Engineer: The target is a sulfotransferase family protein.

Target sequence: MLVFYKERLAFLAVPKTGSTAYHTALSARADFVVTGPPELKHAPVRRYDRFFQNIFRKMYDTEMEIMAVVREPIDWLGSWYKYRSRDDRIGHPHSTRDLSFDDFVQGYMQNPRPEFADVGSQSQFFRTRNNGFGATHVFKYENQDKILRFIQDRLNMEVTLQRENVSPKRDLFLSPETEKKFRNHHAEEFSCHDAAR

Starting binder: MEKRIYYIRIDIVNEDGELLARGAGETTDPDKFPEVEEEYLELADRVFAGYPEDKRRQIREFVKASIRAYGALARQGLALDERRATLRLN

Computed backbone of the complex, before any changes:
Amino acid sequence: MLVFYKERLAFLAVPKTGSTAYHTALSARADFVVTGPPELKHAPVRRYDRFFQNIFRKMYDTEMEIMAVVREPIDWLGSWYKYRSRDDRIGHPHSTRDLSFDDFVQGYMQNPRPEFADVGSQSQFFRTRNNGFGATHVFKYENQDKILRFIQDRLNMEVTLQRENVSPKRDLFLSPETEKKFRNHHAEEFSCHDAAR
Amino acid sequence: MEKRIYYIRIDIVNEDGELLARGAGETTDPDKFPEVEEEYLELADRVFAGYPEDKRRQIREFVKASIRAYGALARQGLALDERRATLRLN
């Protein structure tokens, strides 16, 4: 998470949306930087508002506009699946090493979710305490040029990103039946991404 | 307007000097520093909740002392540049 208080901008870090590249490029310029724990590094809107926005309200008599990046929901789950397949601990409850991607997505649709698929939600990241939508500037991960243009214009600086993470393309197999169920069951995730610019 | 700007910058770094957290800001009203002290302390407590008790206490005391030092200088009318209060954890 990065905050630029003069520009009235908070850049919240949805997991698996390439935030490391922006943190590397922007941390020296940022007024607030939190590198951990994951609960604060990746603080959703509600947690950001509770612990950070109060400082800005009291000190600056203003609120930060919230920006974030969202990824196509199947690719987002694909990134989590690949990340958790790297767990080298045998029997670790988070590991996806012995699962297909289809099995992972089926697990994500369960209630309650099994631990290996309990990776959160991009749409829930933006939910306010009043069940509203709490972000001002939401961008598609797939539209990196728009993200960079916005940041460069807002901060009045040139930004160069290094390739920090190799994002998996949708090269993982997902059966048509599982994809259809996921799109229907988690339509909110797709609507969130479709509304992003 | 010719209002004086009062700065704060608090950095917590690990034993290798790598940044763990930063809180920086400015205000034109020196009375804001005591008003935000509890918010900064609560934030620090949350950021470092996984640390041992002695480290959490050290961090909390450093953050408190830093905010009070910036506030005391601001009440004297001293406009400090972006001077950094840095705690290095062992």

Analyst: Every structure and binding outcome here is a prediction, and none has been measured.

Engineer: Does the binder with E39→D + R46→I match, exceed or fall short of the start?

Analyst: It exceeds it in predicted binding and becomes the current lead. On the binder's first helix, D39 keeps the salt bridge to target K58, while I46 keeps target F51 and also reaches L40. Isoleucine plausibly suits that greasy patch better than arginine, though neither change is tested alone.

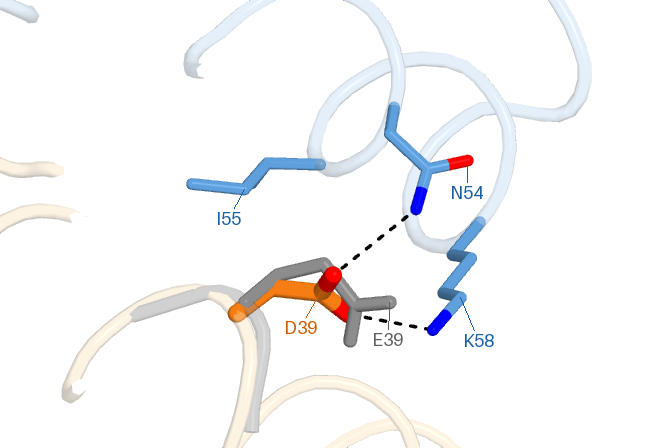
E39→D beside target N54, I55 and K58, with the old side chain gray, the new one orange and target residues blue. These views use one predicted model apiece and draw its polar contacts as dashes; some don't hold up in repeat predictions, and the text doesn't count them.

Engineer: How does K32→E + Y40→R fare against the current lead?

Analyst: Far worse, with no reliable binding arrangement predicted. The binder's loop residue K32 pairs with target D61, and its helical Y40 rests against target F32 and I55. Glutamate may repel the aspartate, while arginine would bring charge to a nonpolar surface.

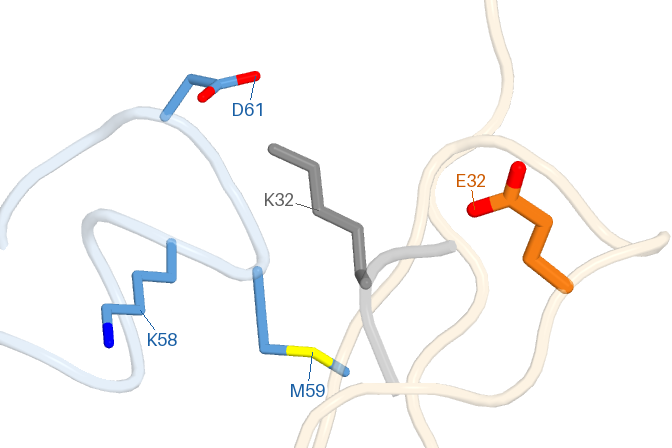
K32→E laid onto the current lead's pose, near target K58, M59 and D61.

Engineer: True or false: L19→Y + K32→W changes binding very little.

Analyst: False; predicted binding deteriorates. Binder loop position 19 trades its contact with target V33 for a backbone hydrogen bond to T35. W32 reaches target M59 and Y60 but gives up the D61 salt bridge. The new contacts apparently don't repay the losses.

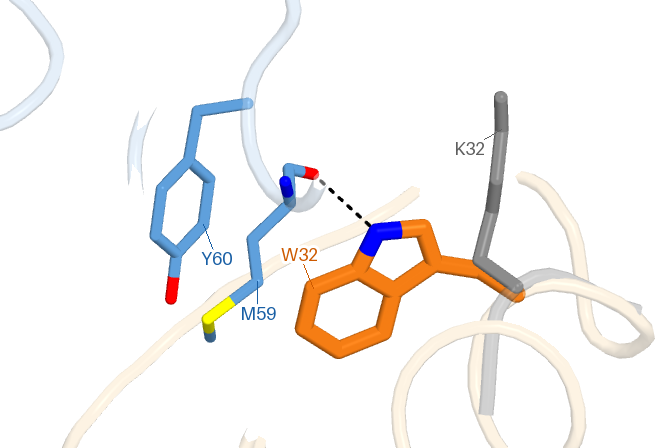
K32→W near target M59 and Y60, with the old binder laid onto the new pose.

Engineer: Does G23→K + A24→Q retain, exceed or fall short of the current lead's binding?

Analyst: It falls far short in the prediction, with no dependable placement. Both sit on the binder's second strand, where A24 pairs backbones with target D31 and G23 just grazes target D31 and F32. A long, charged lysine may fit poorly beside that phenylalanine.

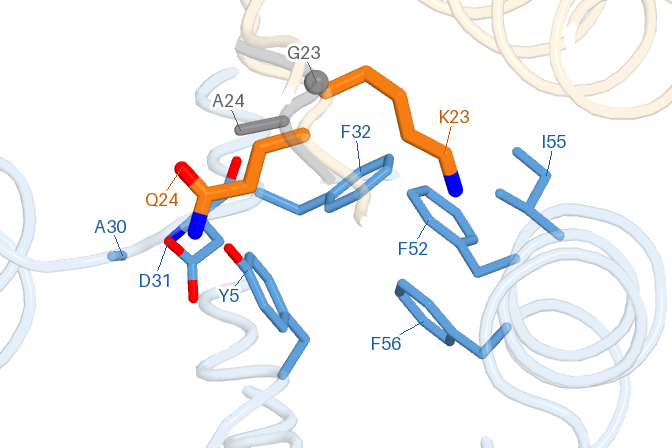
G23→K + A24→Q laid onto the current lead's pose, with target residues including Y5, D31 and F32.

Engineer: How would you describe R9→K + L20→A + A21→T?

Analyst: It is predicted to fare worse. On the binder's second strand, position 20 loses its backbone pairing with target T35, and A24 loses its own with target D31. Binder position 9 still has no stable contact, and 21 still only brushes target V33, so looser strand pairing is a plausible cause.

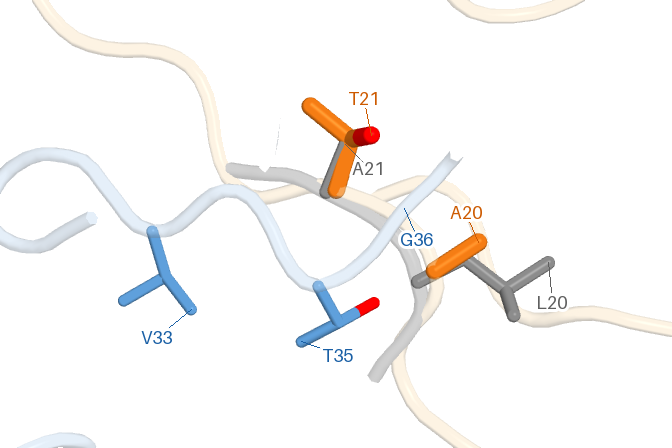
L20→A + A21→T beside target V33, T35 and G36.

Engineer: True or false: R9→K + A24→P + I46→E makes little difference.

Analyst: False; predicted binding deteriorates sharply, and the complex is uncertain. Proline lacks the backbone NH used in strand pairing, which may break the link to target D31. Glutamate at 46 would put charge against target L40 and F51. Either could be costly.

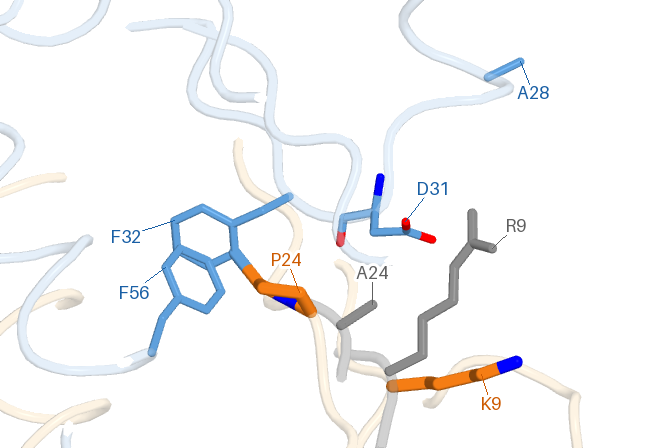
A24→P + R9→K with target A28, D31, F32 and F56.

Engineer: Does R9→Q + Y40→K match, beat or trail the current lead?

Analyst: It trails far behind, with no trustworthy complex predicted. Binder R9 has no stable contact to lose, so suspicion falls on lysine replacing the ring against target F32 and I55. That echoes Y40→R, although both come with another change.

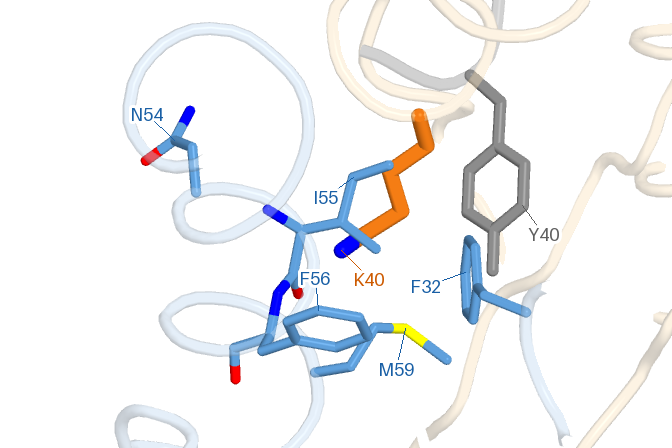
Y40→K laid onto the current lead's pose, with target residues including F32, I55 and F56.

Engineer: Is it true that K32→E + V36→I leaves binding much as it is?

Analyst: No, modelled binding weakens. E32 loses the lysine's links to target K58 and D61, and I36, on the first helix, loses the valine's contacts with target K58 and M59. A complex is still predicted, which suggests K32→E alone doesn't explain the earlier collapse with Y40→R.

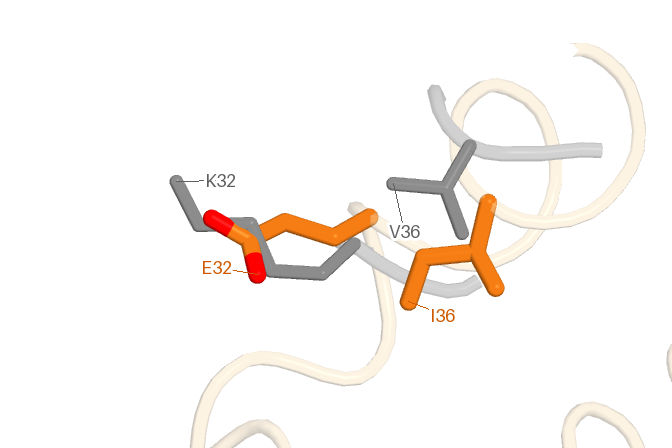
K32→E + V36→I with the old binder laid onto the new pose and no target residue close enough to draw.

Engineer: Does L19→I + A24→Q + I46→Y equal, exceed or fall short of the current lead?

Analyst: It falls short in predicted binding. I19 loses target V33 while its backbone bonds to T35. Q24 keeps its pairing with target D31 and adds a hydrogen bond, and Y46 adds target R47 to L40 and F51. These contacts don't clearly explain the decline. Since Q24 can be accommodated, G23→K looks the likelier problem in that earlier pair.

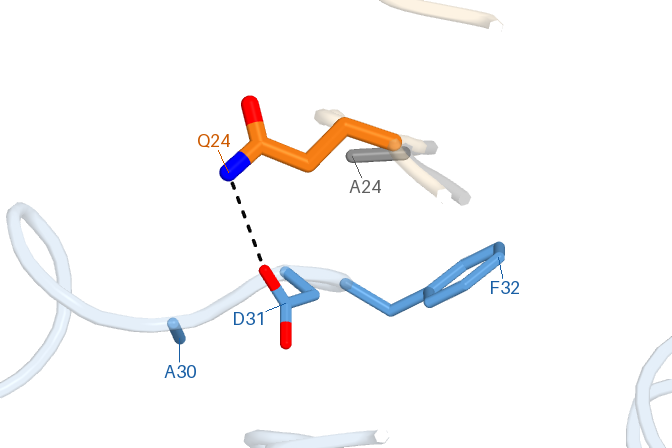
A24→Q beside target A30, D31 and F32.

Engineer: How does D39→H + L80→E fare?

Analyst: Better, by prediction, and it becomes the current lead. H39 gives up the salt bridge to target K58 but lies against I55, K58 and now M59. Binder Y7 also gains a hydrogen bond to target D31. Loop position 80 has no lasting contact before or after, so histidine's broader packing is the more visible explanation, though it isn't isolated.

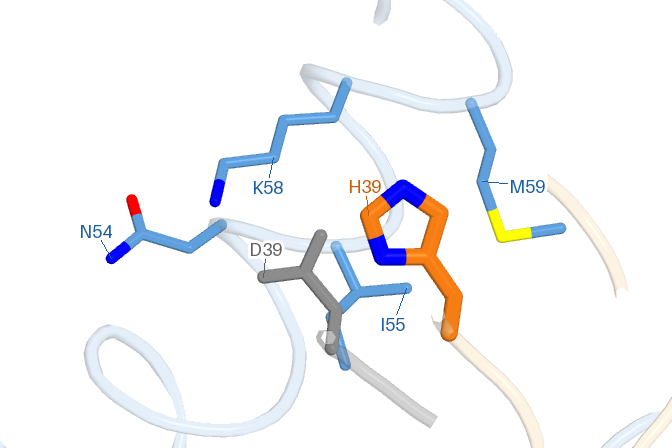
D39→H beside target N54, I55, K58 and M59.

Engineer: True or false: G23→V + Y40→L + I67→V hardly alters binding.

Analyst: False; predicted binding improves greatly, making this the current lead. Valine favors strands and gives position 23 a nonpolar side chain against target F32, which glycine only skims. Binder L43 also gains target F56. Neither position 40 nor 67, on the second helix, holds a stable target contact just before or after this trial. They may adjust the binder's core, so the credit belongs to the set.

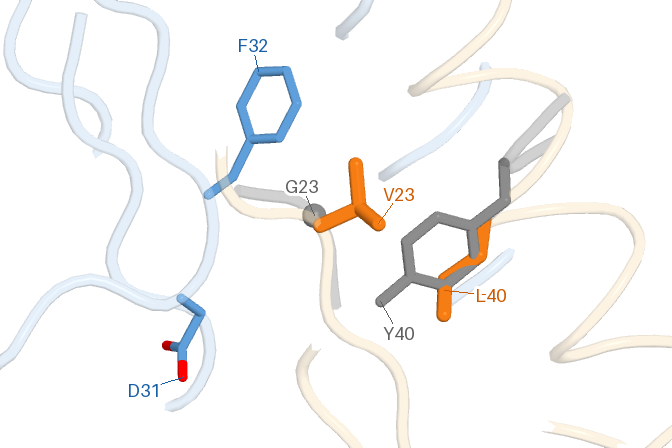
G23→V + Y40→L with target D31 and F32.

Engineer: Does A21→L + E26→L retain, exceed or fall short of that binding?

Analyst: It is predicted to retain it, and the current lead stays. On the second strand, L21 reaches target F32, while binder V47 loses that contact. L26 still lies against target Y60, now hydrogen bonding through its backbone. The exchanges appear to cancel.

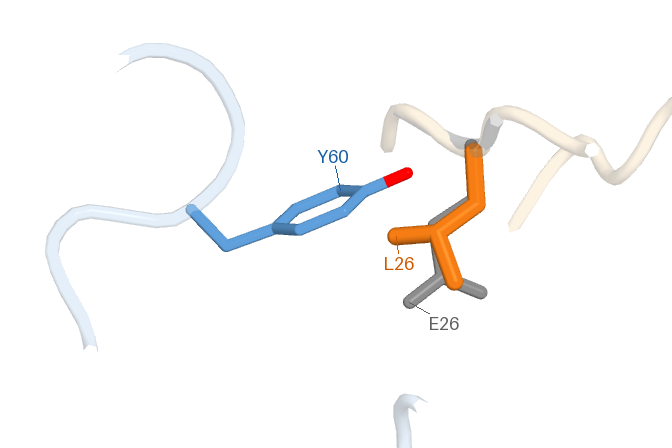
E26→L beside target Y60.

Engineer: How does L20→K + L43→M + V47→M fare?

Analyst: Far worse, with no convincing placement predicted. Binder L20 pairs backbones with target T35. On the first helix, L43 nestles among target F32, F52, I55 and F56, and V47 meets target F32, V34 and F52. Longer, flexible methionines may spoil that fit despite being nonpolar, though the lysine could also contribute.

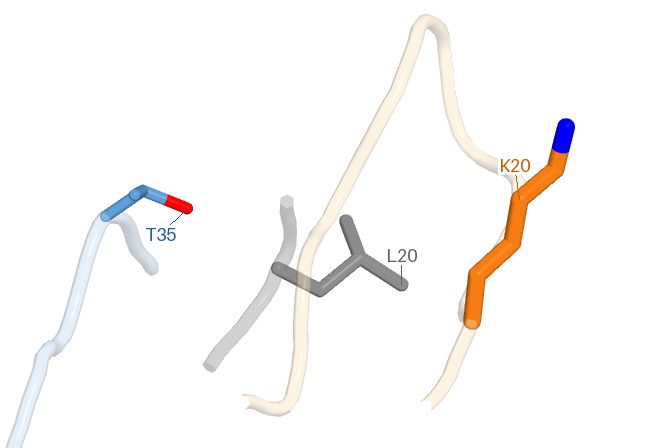
L20→K laid onto the current lead's pose, beside target T35.

Engineer: True or false: T28→S + A69→R changes binding very little.

Analyst: True, as modelled, and neither is carried forward. Binder position 28 is in a loop and 69 is on the second helix. Neither engages the target consistently before or after, which fits the result.

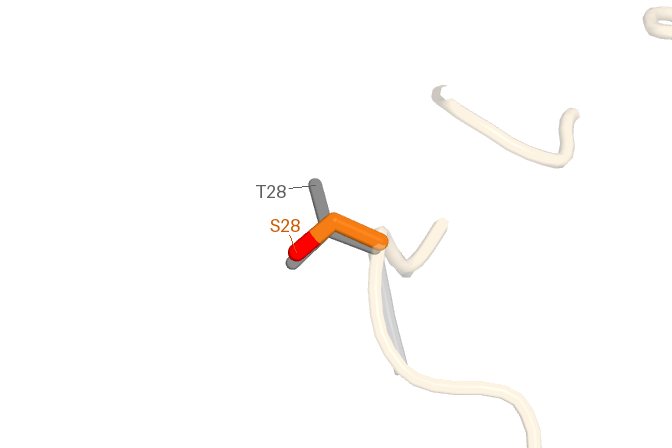
T28→S, with no target residue close enough to draw.

Engineer: Does L19→K + A24→L + G25→N match, surpass or trail the current lead?

Analyst: It is predicted to trail badly, with no settled arrangement. Binder L19 touches target V33, A24 contacts target Y5 and D31, and G25 lies just beside target Y5 and M59. Larger side chains may crowd the strand, and lysine may weaken the nonpolar contact, but their effects can't be separated.

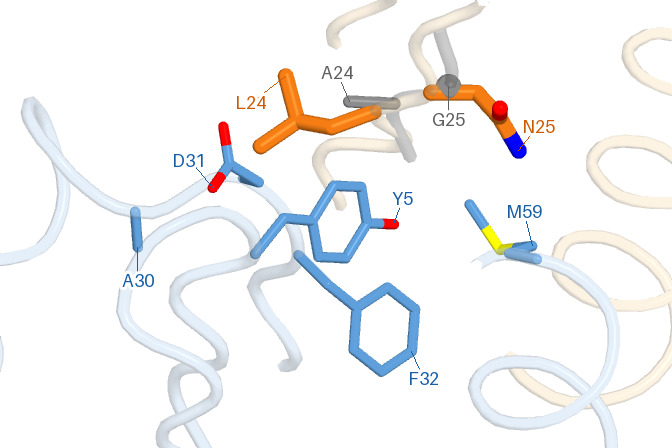
A24→L + G25→N laid onto the current lead's pose, with target residues including Y5, D31 and M59.

Engineer: Which design ranks best overall?

Analyst: The one carrying G23→V + E39→H + Y40→L + R46→I + I67→V + L80→E. It is predicted to bind far better than the start, with a confidently modelled interface.

Final sequence: MEKRIYYIRIDIVNEDGELLARVAGETTDPDKFPEVEEHLLELADIVFAGYPEDKRRQIREFVKASVRAYGALARQGLAEDERRATLRLN

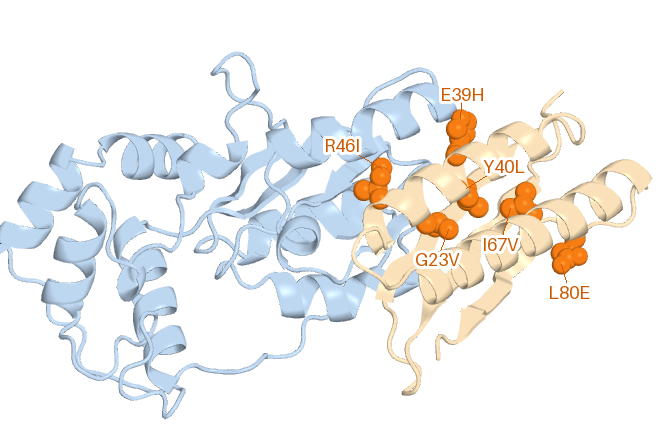
The whole final complex, with the target pale blue, the binder pale orange and side chains that differ from the start as orange spheres.

Engineer: What does this target want from a binder?

Analyst: The predictions favor a paired strand beside a nonpolar helix face. Binder L20 and R22 pair backbones with target T35 and V33, V23 covers target F32, and Y7 hydrogen bonds to target D31. On the helix, branched nonpolar L43, I46 and V47 cover the target's F32, F51, F52 and F56 cluster. At its edge, binder H39 meets target K58 and M59, and E42 supplies a salt bridge to that lysine. Binder position 26 appears to accept glutamate or leucine against target Y60.

The predictions also favor keeping leucine at binder positions 19 and 20, lysine at 32 and small residues at 24 and 25. They disfavor variants with positive charge at 23 or 40, proline at 24, glutamate at 46, or methionines at 43 and 47. Because the changes come in groups, each of these preferences remains an inference.